# Substitutions in a minibinder against glycine cleavage system protein H

The target was glycine cleavage system protein H from Bdellovibrionales.

Target sequence: MDDVITYMGYEWILSEEDGVITVGINDDGLDEFAEILSIALPEEDEIVTPDGICGELETDQGPMNLYSPLKGRVIEVNEAVVENPSLVLEDCYGDGWLFKIEADRVEDVERLARASSSDDDDSEEAPDDDQD

Starting binder sequence: SEEEARRRELEAQGRVLIRLMKVMSKVLRKLIEEGKREEAIRRFLKGNERFQEMLEALKEAGLEEIYEKFREALEEFIEEFEEALQ

The two are predicted to dock like this:
């Protein structure tokens, strides 16, 4: 938990070694719905960026968009949750992980980690936000 | 610009929903095979409504390439569901 970065409020990000991150849905995200009907994950080798969604959970409360927090390449997807979406609800930090990304730039992973550890307020686009 | 960002988001959403249609087709066929025909029809109708709205949004945004891919995927989604109902 201490090593887990939050993204968009509902994704957890785990920094692995060699610039790899794992993405899943955190407890706050799961509080928004009771059932996952279908899951669309990115494909292996797909290039993803933060500029657009890369997947979706279809839930009983509507769609939940999936994002990559950085530019990179999808290196692994959890086929088990596509076959059995309830796994996300049952073990969101473990067997319910969604996909893994190899970052284009390792410093982007470091930037995510720094932003998360210095997160003293809710809406921060930069540490010095009122200076042009 | 904001318009360019919105168009990129729509295009990304279109690609993701094409993948969702493939997953949903498998889920719906399985529901029918398990005898859950009414549930499958309900989910199909809700999904189809959403996909039709997205198709229109892609058309209005002038995103021709993704619009054509989405339209083809949606036709396949509908055909596969109709076949599963036989």
């Amino acid at each position: 938990m201490d090593d887990v970065i939050t993204y968009m409020g509902y994704e957890w990000i785990l920094s692995e070694e060699d610039g790899v991150i794992t993405v899943g849905i955190n407890d706050d995200g799961l509080d928004e719905f009771a059932e996952i009907l279908s899951i669309a994950l990115p494909e292996e080798d797909e290039i993803v960026t933060p500029d657009g969604i890369c997947g979706e959970l279809e839930t009983d409360q509507g769609p939940m968009n999936l994002y990559s927090p950085l530019k990179g390449r999808v290196i692994e997807v959890n086929e088990a949750v596509v076959e059995n979406p309830s796994l996300v609800l049952e073990d969101c930090y473990g067997d319910g992980w969604l996909f893994k990304i190899e970052a284009d730039r390792v410093e982007d992973v470091e930037r995510l980690a720094r932003a998360s550890s210095s997160d003293d307020d809710d809406s921060e686009e930069a540490p010095d936000d009122d200076q042009d | 610009s904001e318009e360019e960002a919105r168009r990129r988001e729509l295009e990304a959403q279109g690609r993701v929903l094409i993948r969702l249609m493939k997953v949903m087709s498998k889920v719906l066929r399985k529901l029918i095979e398990e005898g859950k025909r009414e549930e499958a029809i309900r989910r199909f109708l809700k999904g189809n409504e959403r996909f039709q709205e997205m198709l229109e949004a892609l058309k209005e945004a002038g995103l021709e390439e993704i619009y054509e891919k989405f339209r083809e995927a949606l036709e396949e989604f509908i055909e596969e569901f109709e076949e599963a109902l036989q």

All structures and outcomes below rest on computed predictions rather than on measurements.

## E9G+L17Q

Modeling suggested that, upon E9G+L17Q, the binder lost affinity relative to the starting design, which remained the reference. Both positions lay in binder helix 1. E9 had grazed target D51, G52 and I53, whereas G9 made no steady contact; Q17, like L17, only brushed target E56. Such marginal contacts explained little, although glycine may have destabilized the helix.

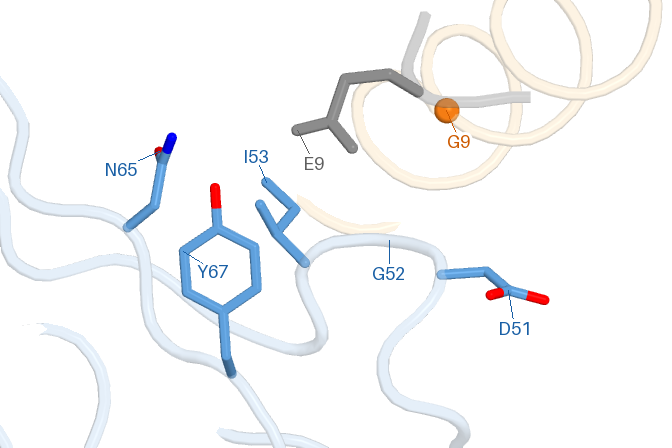
E9G near target D51, G52 and I53, with the old side chain in gray, the new in orange and target residues in blue. Throughout, dashed lines are the polar contacts of just the one model drawn; the text goes by what most predictions agree on, which may be fewer bonds.

## E9V+L20I

Next to the reference, the E9V+L20I mutant was predicted to bind far worse, and it had no reliable binding pose. Binder L20, in helix 1, had packed against A40 on a target strand. Isoleucine and valine both branch close to the backbone, which may have disturbed this packing or the helix itself, but their effects could not be separated.

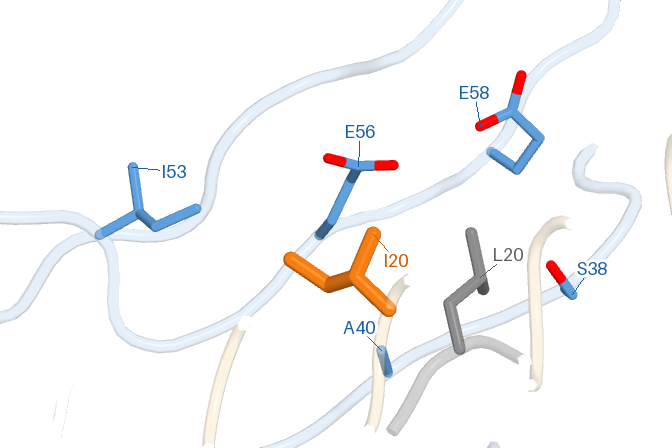
L20I beside target S38, A40 and E58.

## R19V+E53A

Introduced into the reference, R19V+E53A produced a predicted gain in binding, and this mutant became the new reference. Binder R19 had formed a salt bridge with target E46; V19 instead packed against target A40. A compact nonpolar contact may have been worth more than an exposed ion pair. Binder position 53, in helix 2, had no steady target contact before or after, though an indirect contribution remained possible.

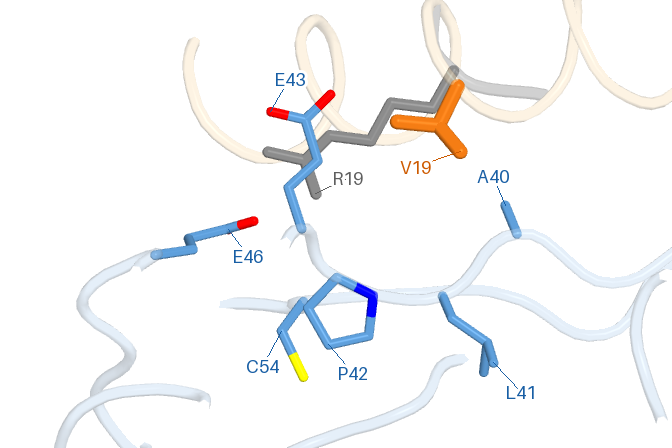
R19V with target A40 and E46.

## V27N+E80T

With V27N+E80T in place, predicted binding rose, and both substitutions were carried forward. V27, in binder helix 1, had only skimmed target L37 and S38. N27 hydrogen-bonded to S38 and the backbone of L37, suggesting that a short amide suited the polar groups of this strand. Binder M24 also gained packing against target E58. Position 80, in binder helix 3, made no steady target contact in either form.

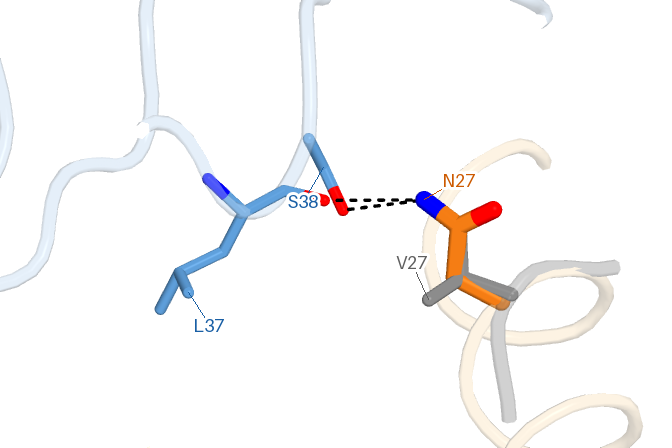
V27N next to target L37 and S38.

## L17E+M24F

L17E+M24F left the design a much weaker binder in the prediction, with no dependable pose. E17 introduced a negative charge where binder L17 had brushed target E56, and F24 put a rigid ring where the flexible M24 had rested on target E58. Either charge repulsion or crowding could have been responsible.

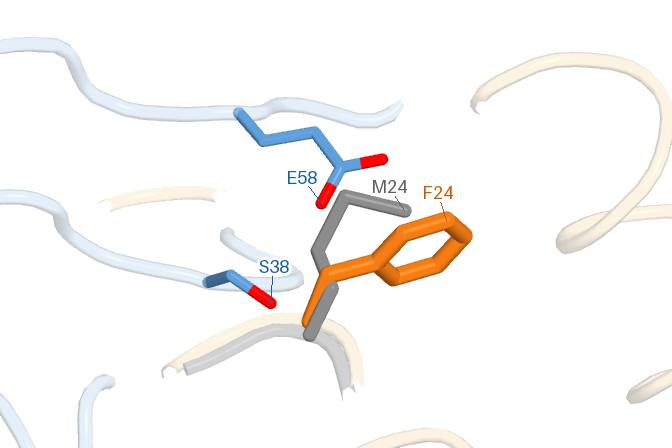
M24F, superposed on the reference pose, with target S38 and E58.

## V16I+R43Q

When V16I+R43Q was introduced, the predicted verdict for binding was severe impairment. Binder I16 kept the packing of V16 against target I53, C54 and G55. In binder helix 2, however, R43 had formed a salt bridge with target E35 and packed on L37, whereas the shorter, neutral Q43 merely grazed L37. Binder M24 also lost its packing on target E58. These changes pointed toward R43Q, without clearing V16I.

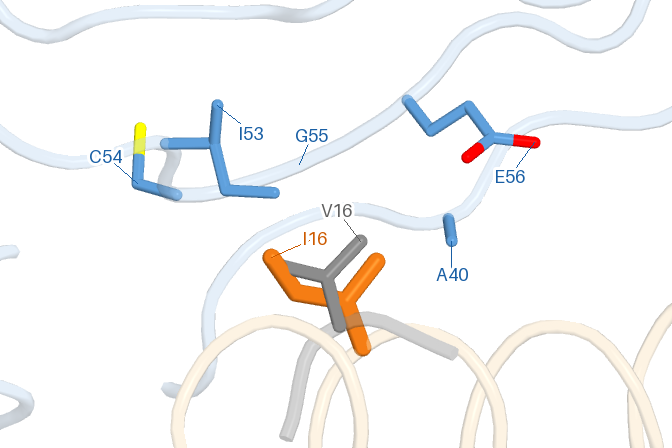
V16I against target I53, C54 and G55.

## R8M+V16A

Modeling suggested that, upon R8M+V16A, the binder lost much of its affinity, and no pose could be assigned with confidence. Alanine probably could not fill the space that binder V16 had occupied against target I53, C54 and G55. R8M also removed a positive charge from helix 1 near target D51, although that contact had been faint.

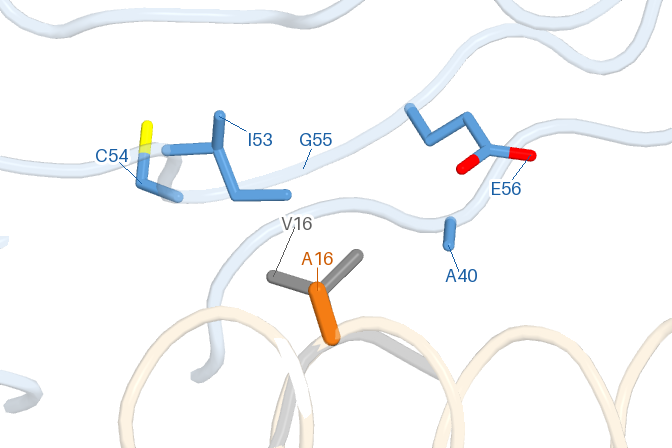
V16A, superposed on the reference pose, with target I53, C54 and G55.

## K30R+R43I

Compared with the reference, the K30R+R43I mutant was expected to bind far worse, and its placement was uncertain. K30, in binder helix 1, had formed a salt bridge with target E83, and arginine preserved the charge while changing its shape. Isoleucine at binder position 43 could not pair with target E35. As with R43Q, loss of that ion pair was a plausible cause.

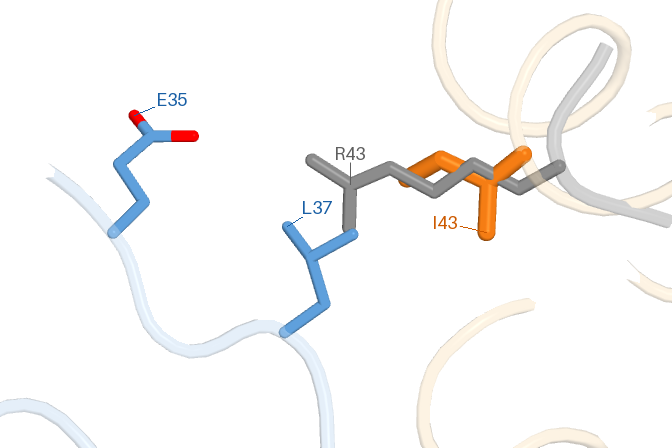
R43I near target E35 and L37.

## L20T+R43L

In the reference background, L20T+R43L produced a large loss in predicted binding and left no credible pose. Threonine offered target A40 a smaller, more polar partner than binder L20 had. Leucine at binder position 43 might have suited target L37, but had no charge for E35. Two contacts were thus at stake, and neither could be blamed alone.

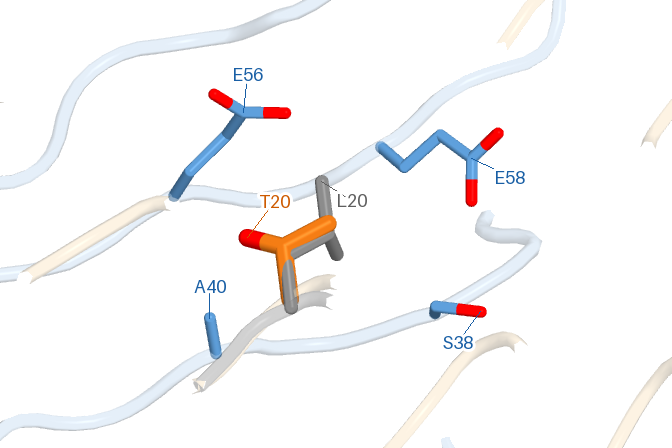
L20T, superposed on the reference pose, with target S38 and A40.

## A12V+V19I

With A12V+V19I in place, predicted binding fell sharply, and the model found no reliable pose. In binder helix 1, A12 had lightly touched target I53 and V19 had packed on target A40. Both substitutions added only a little nonpolar bulk. Space may have been tight, but the earlier contacts did not explain so large a loss.

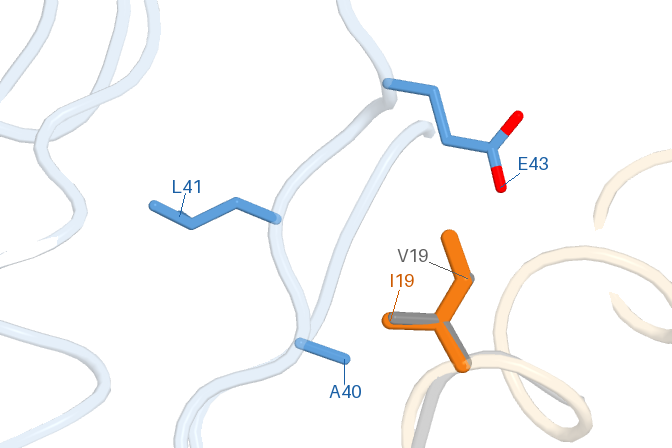
V19I, superposed on the reference pose, with target A40, L41 and E43.

## A12E+N27K

A12E+N27K made the design a far weaker binder by prediction. Binder E12 gained packing on target G52 and I53 and a hydrogen bond to the I53 backbone, while binder R43 gained a hydrogen bond to target S38. However, K27 lost the hydrogen bonds of N27 and only brushed target L37, V82, E83 and P85, and binder M24 no longer packed on target E58. The new contacts apparently did not compensate, suggesting that the amide's fit mattered more here than added positive charge.

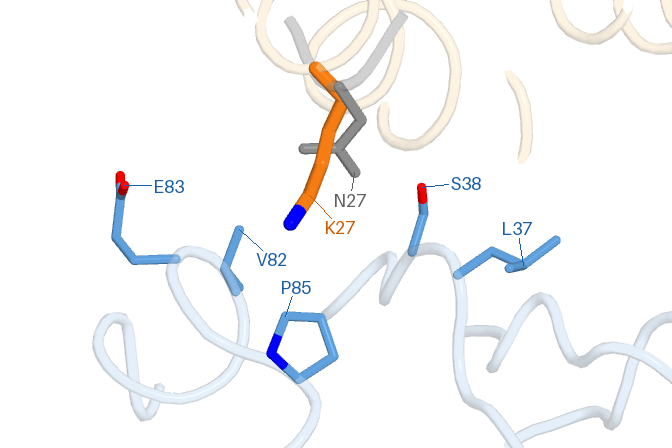
N27K among target L37, S38, V82 and E83.

## L20K+M24L

For L20K+M24L, the computed verdict on binding was severe impairment, with no trustworthy pose. Lysine placed a charge where binder L20 had met the methyl group of target A40, probably at a cost in desolvation. The branched L24 may also have fitted against target E58 less readily than methionine.

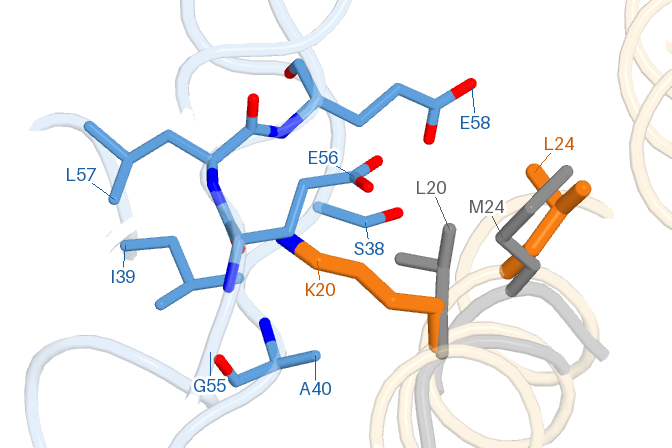
L20K and M24L, superposed on the reference pose, with target S38, A40 and E58.

## K26I+R42A

Modeling suggested that, upon K26I+R42A, the binder gained affinity, and this mutant became the reference. Neither position 26 in binder helix 1 nor position 42 in helix 2 made steady target contact before or after. The contacts therefore did not explain the gain; an effect on the binder's own fold was one possibility.

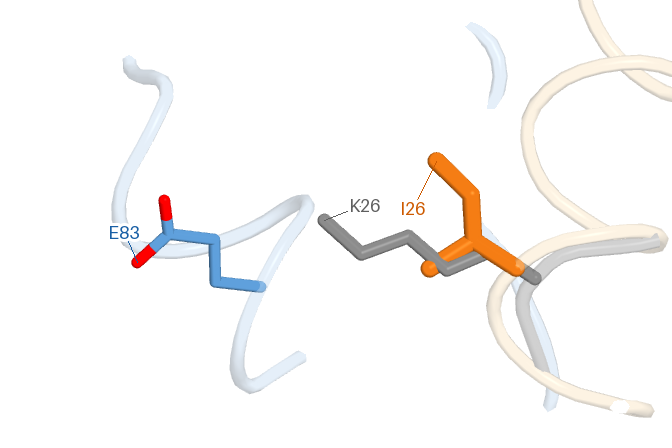
K26I with target E83.

## A12F+R50M

Next to the reference, the A12F+R50M mutant was predicted to bind far worse and lacked a well-defined pose. R50, in binder helix 2, had formed a salt bridge with target E56 and packed on P63. Methionine kept a long side chain but removed the charge. F12 may also have crowded target I53, consistent with the losses in the other mutants that enlarged binder A12.

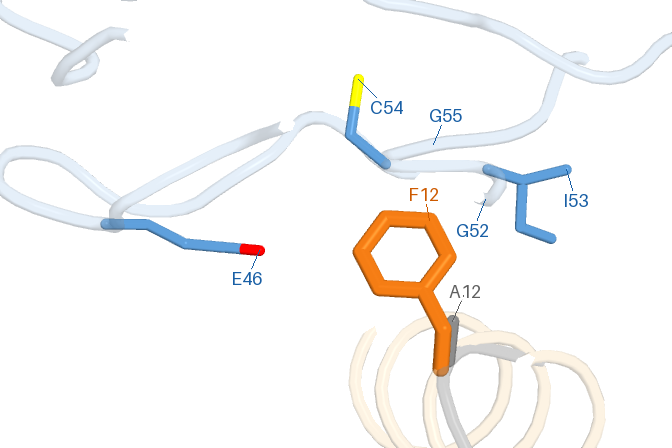
A12F, superposed on the reference pose, with target G52, I53 and C54.

## V23A+M24K

Added to the reference, V23A+M24K produced a gain in predicted binding, and both substitutions were kept. Binder M24 by then only grazed target S38 and E58, whereas K24 packed on E58 and formed a salt bridge with it. Binder V23 had packed on target V82; A23 only lightly touched S38, I39 and V82.

Nearby, binder L20 gained packing on target S38 and E58, and binder N27 exchanged its hydrogen bond to the target L37 backbone for one to the V82 backbone. The smaller alanine may have let helix 1 settle while lysine supplied a complementary charge, but neither was tested alone.

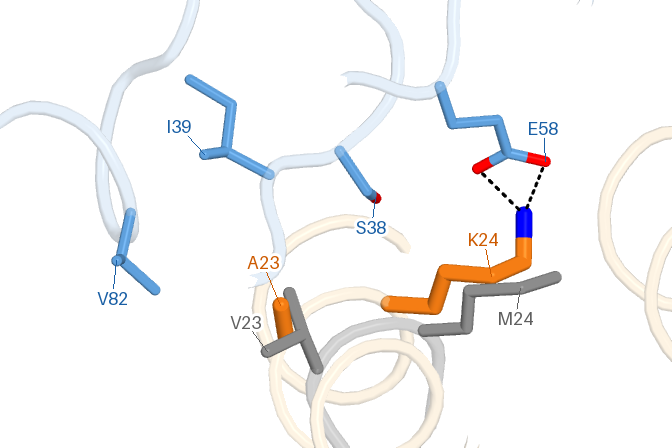
V23A and M24K with target S38, I39, E58 and V82.

## L20I+R50L

With L20I+R50L in place, modeled binding dropped steeply, and no convincing pose emerged. Binder L20 had packed across target S38, A40 and E58, a fit that isoleucine's different branching may have spoiled. Leucine at binder position 50 also ruled out the salt bridge to target E56.

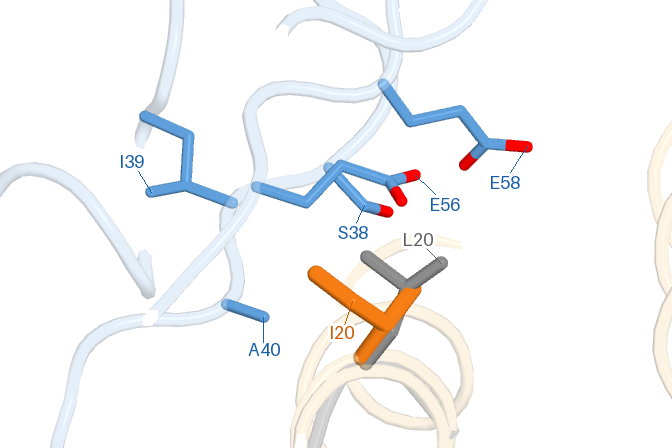
L20I, superposed on the reference pose, with target S38, A40 and E58.

## A23R+E39M

A23R+E39M left a binder predicted to be much weaker, with an unresolved pose. E39M, in binder helix 2, removed a negative charge close to target E35, which might have been expected to help. Arginine, however, was probably too large for the space that binder A23 occupied beside target S38, I39 and V82, and may have masked any benefit.

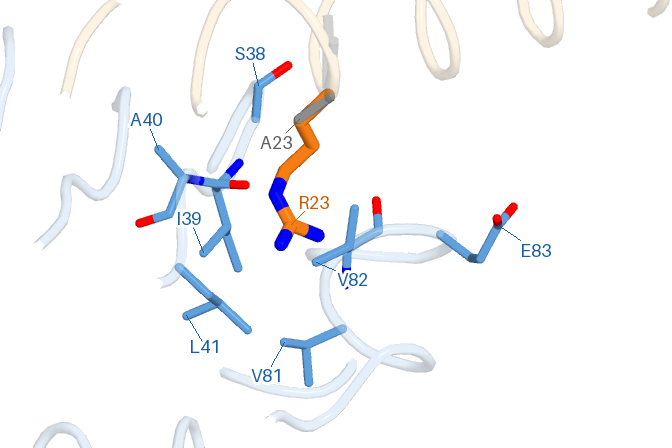
A23R, superposed on the reference pose, with target S38, I39 and V82.

## K22E+A23K

When K22E+A23K was introduced, the predicted result was a large impairment of binding, again without a reliable pose. Binder K22 had brushed target E43, so glutamate there could have been repelled. Lysine at binder position 23, like arginine, brought a long, charged side chain to a site that had accommodated valine and alanine.

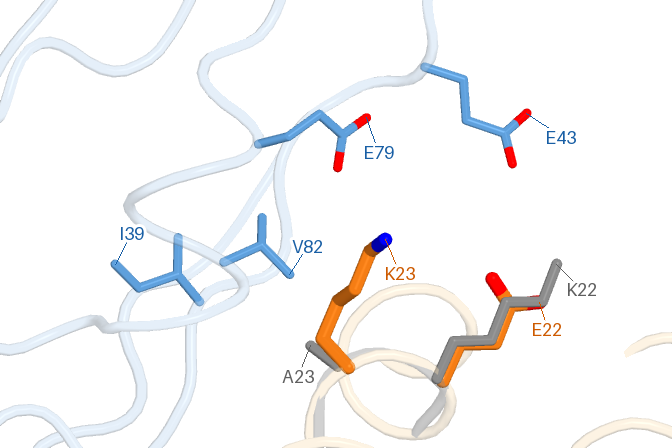
A23K and K22E, superposed on the reference pose, with target I39, E43 and V82.

## Q13I+R50H

Modeling suggested that, upon Q13I+R50H, the binder lost much of its affinity and could not be placed with confidence. Q13, in binder helix 1, had packed on target I53, and the branched isoleucine may have fitted less well. Histidine, shorter than arginine and mostly neutral, was unlikely to preserve the salt bridge from binder position 50 to target E56.

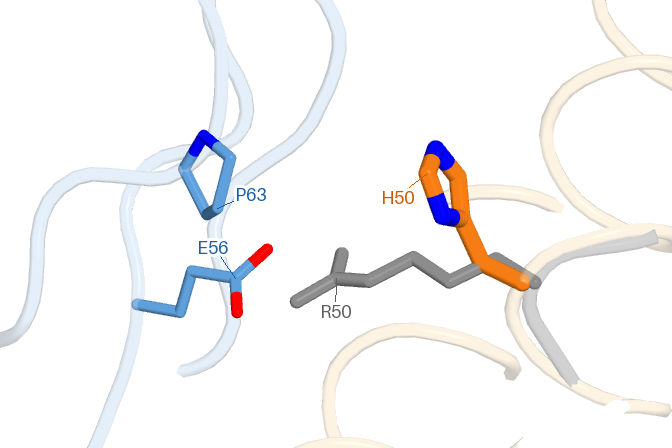
R50H, superposed on the reference pose, with target E56 and P63.

## Final design and what the predictions favored

The best design carried R19V+V23A+M24K+K26I+V27N+R42A+E53A+E80T. It was predicted to bind far better than the starting design, and its interface was modeled with confidence.

Final binder sequence: SEEEARRRELEAQGRVLIVLMKAKSINLRKLIEEGKREEAIARFLKGNERFQAMLEALKEAGLEEIYEKFREALEEFIETFEEALQ

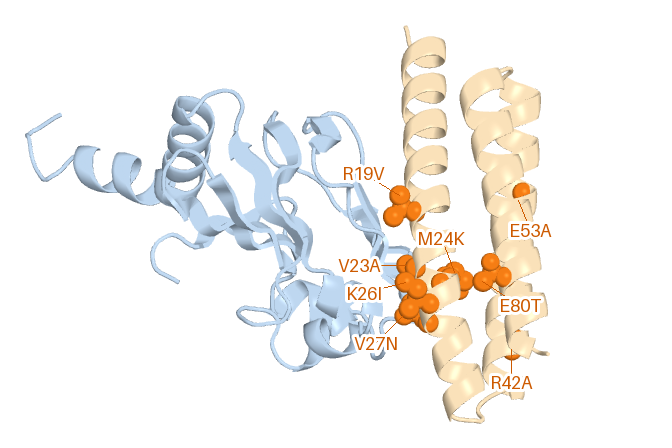
The final complex, with the target in pale blue, the binder in pale orange and side chains that differ from the start as orange spheres.

Because substitutions came in pairs, preferences at single positions remained inferences. The predictions favored a closely fitted, mostly nonpolar face on binder helix 1: Q13 on target I53, V16 on target I53, C54 and G55, V19 on target A40, and L20 across target S38, A40 and E58. They also favored small residues at binder positions 12 and 23, and a short amide at 27 that hydrogen-bonded to target S38 and the V82 backbone. Binder K30 added a hydrogen bond to the target E83 backbone.

Around this face, the predictions favored long, positive side chains matched to particular glutamates: binder K24 with target E58, R43 with target E35 (packing on L37), and R50 with target E56 (packing on P63). They disfavored mutants that replaced L20, R43 or R50, resized V16, enlarged A12 or V19, or placed long, charged side chains at binder positions 23 or 27.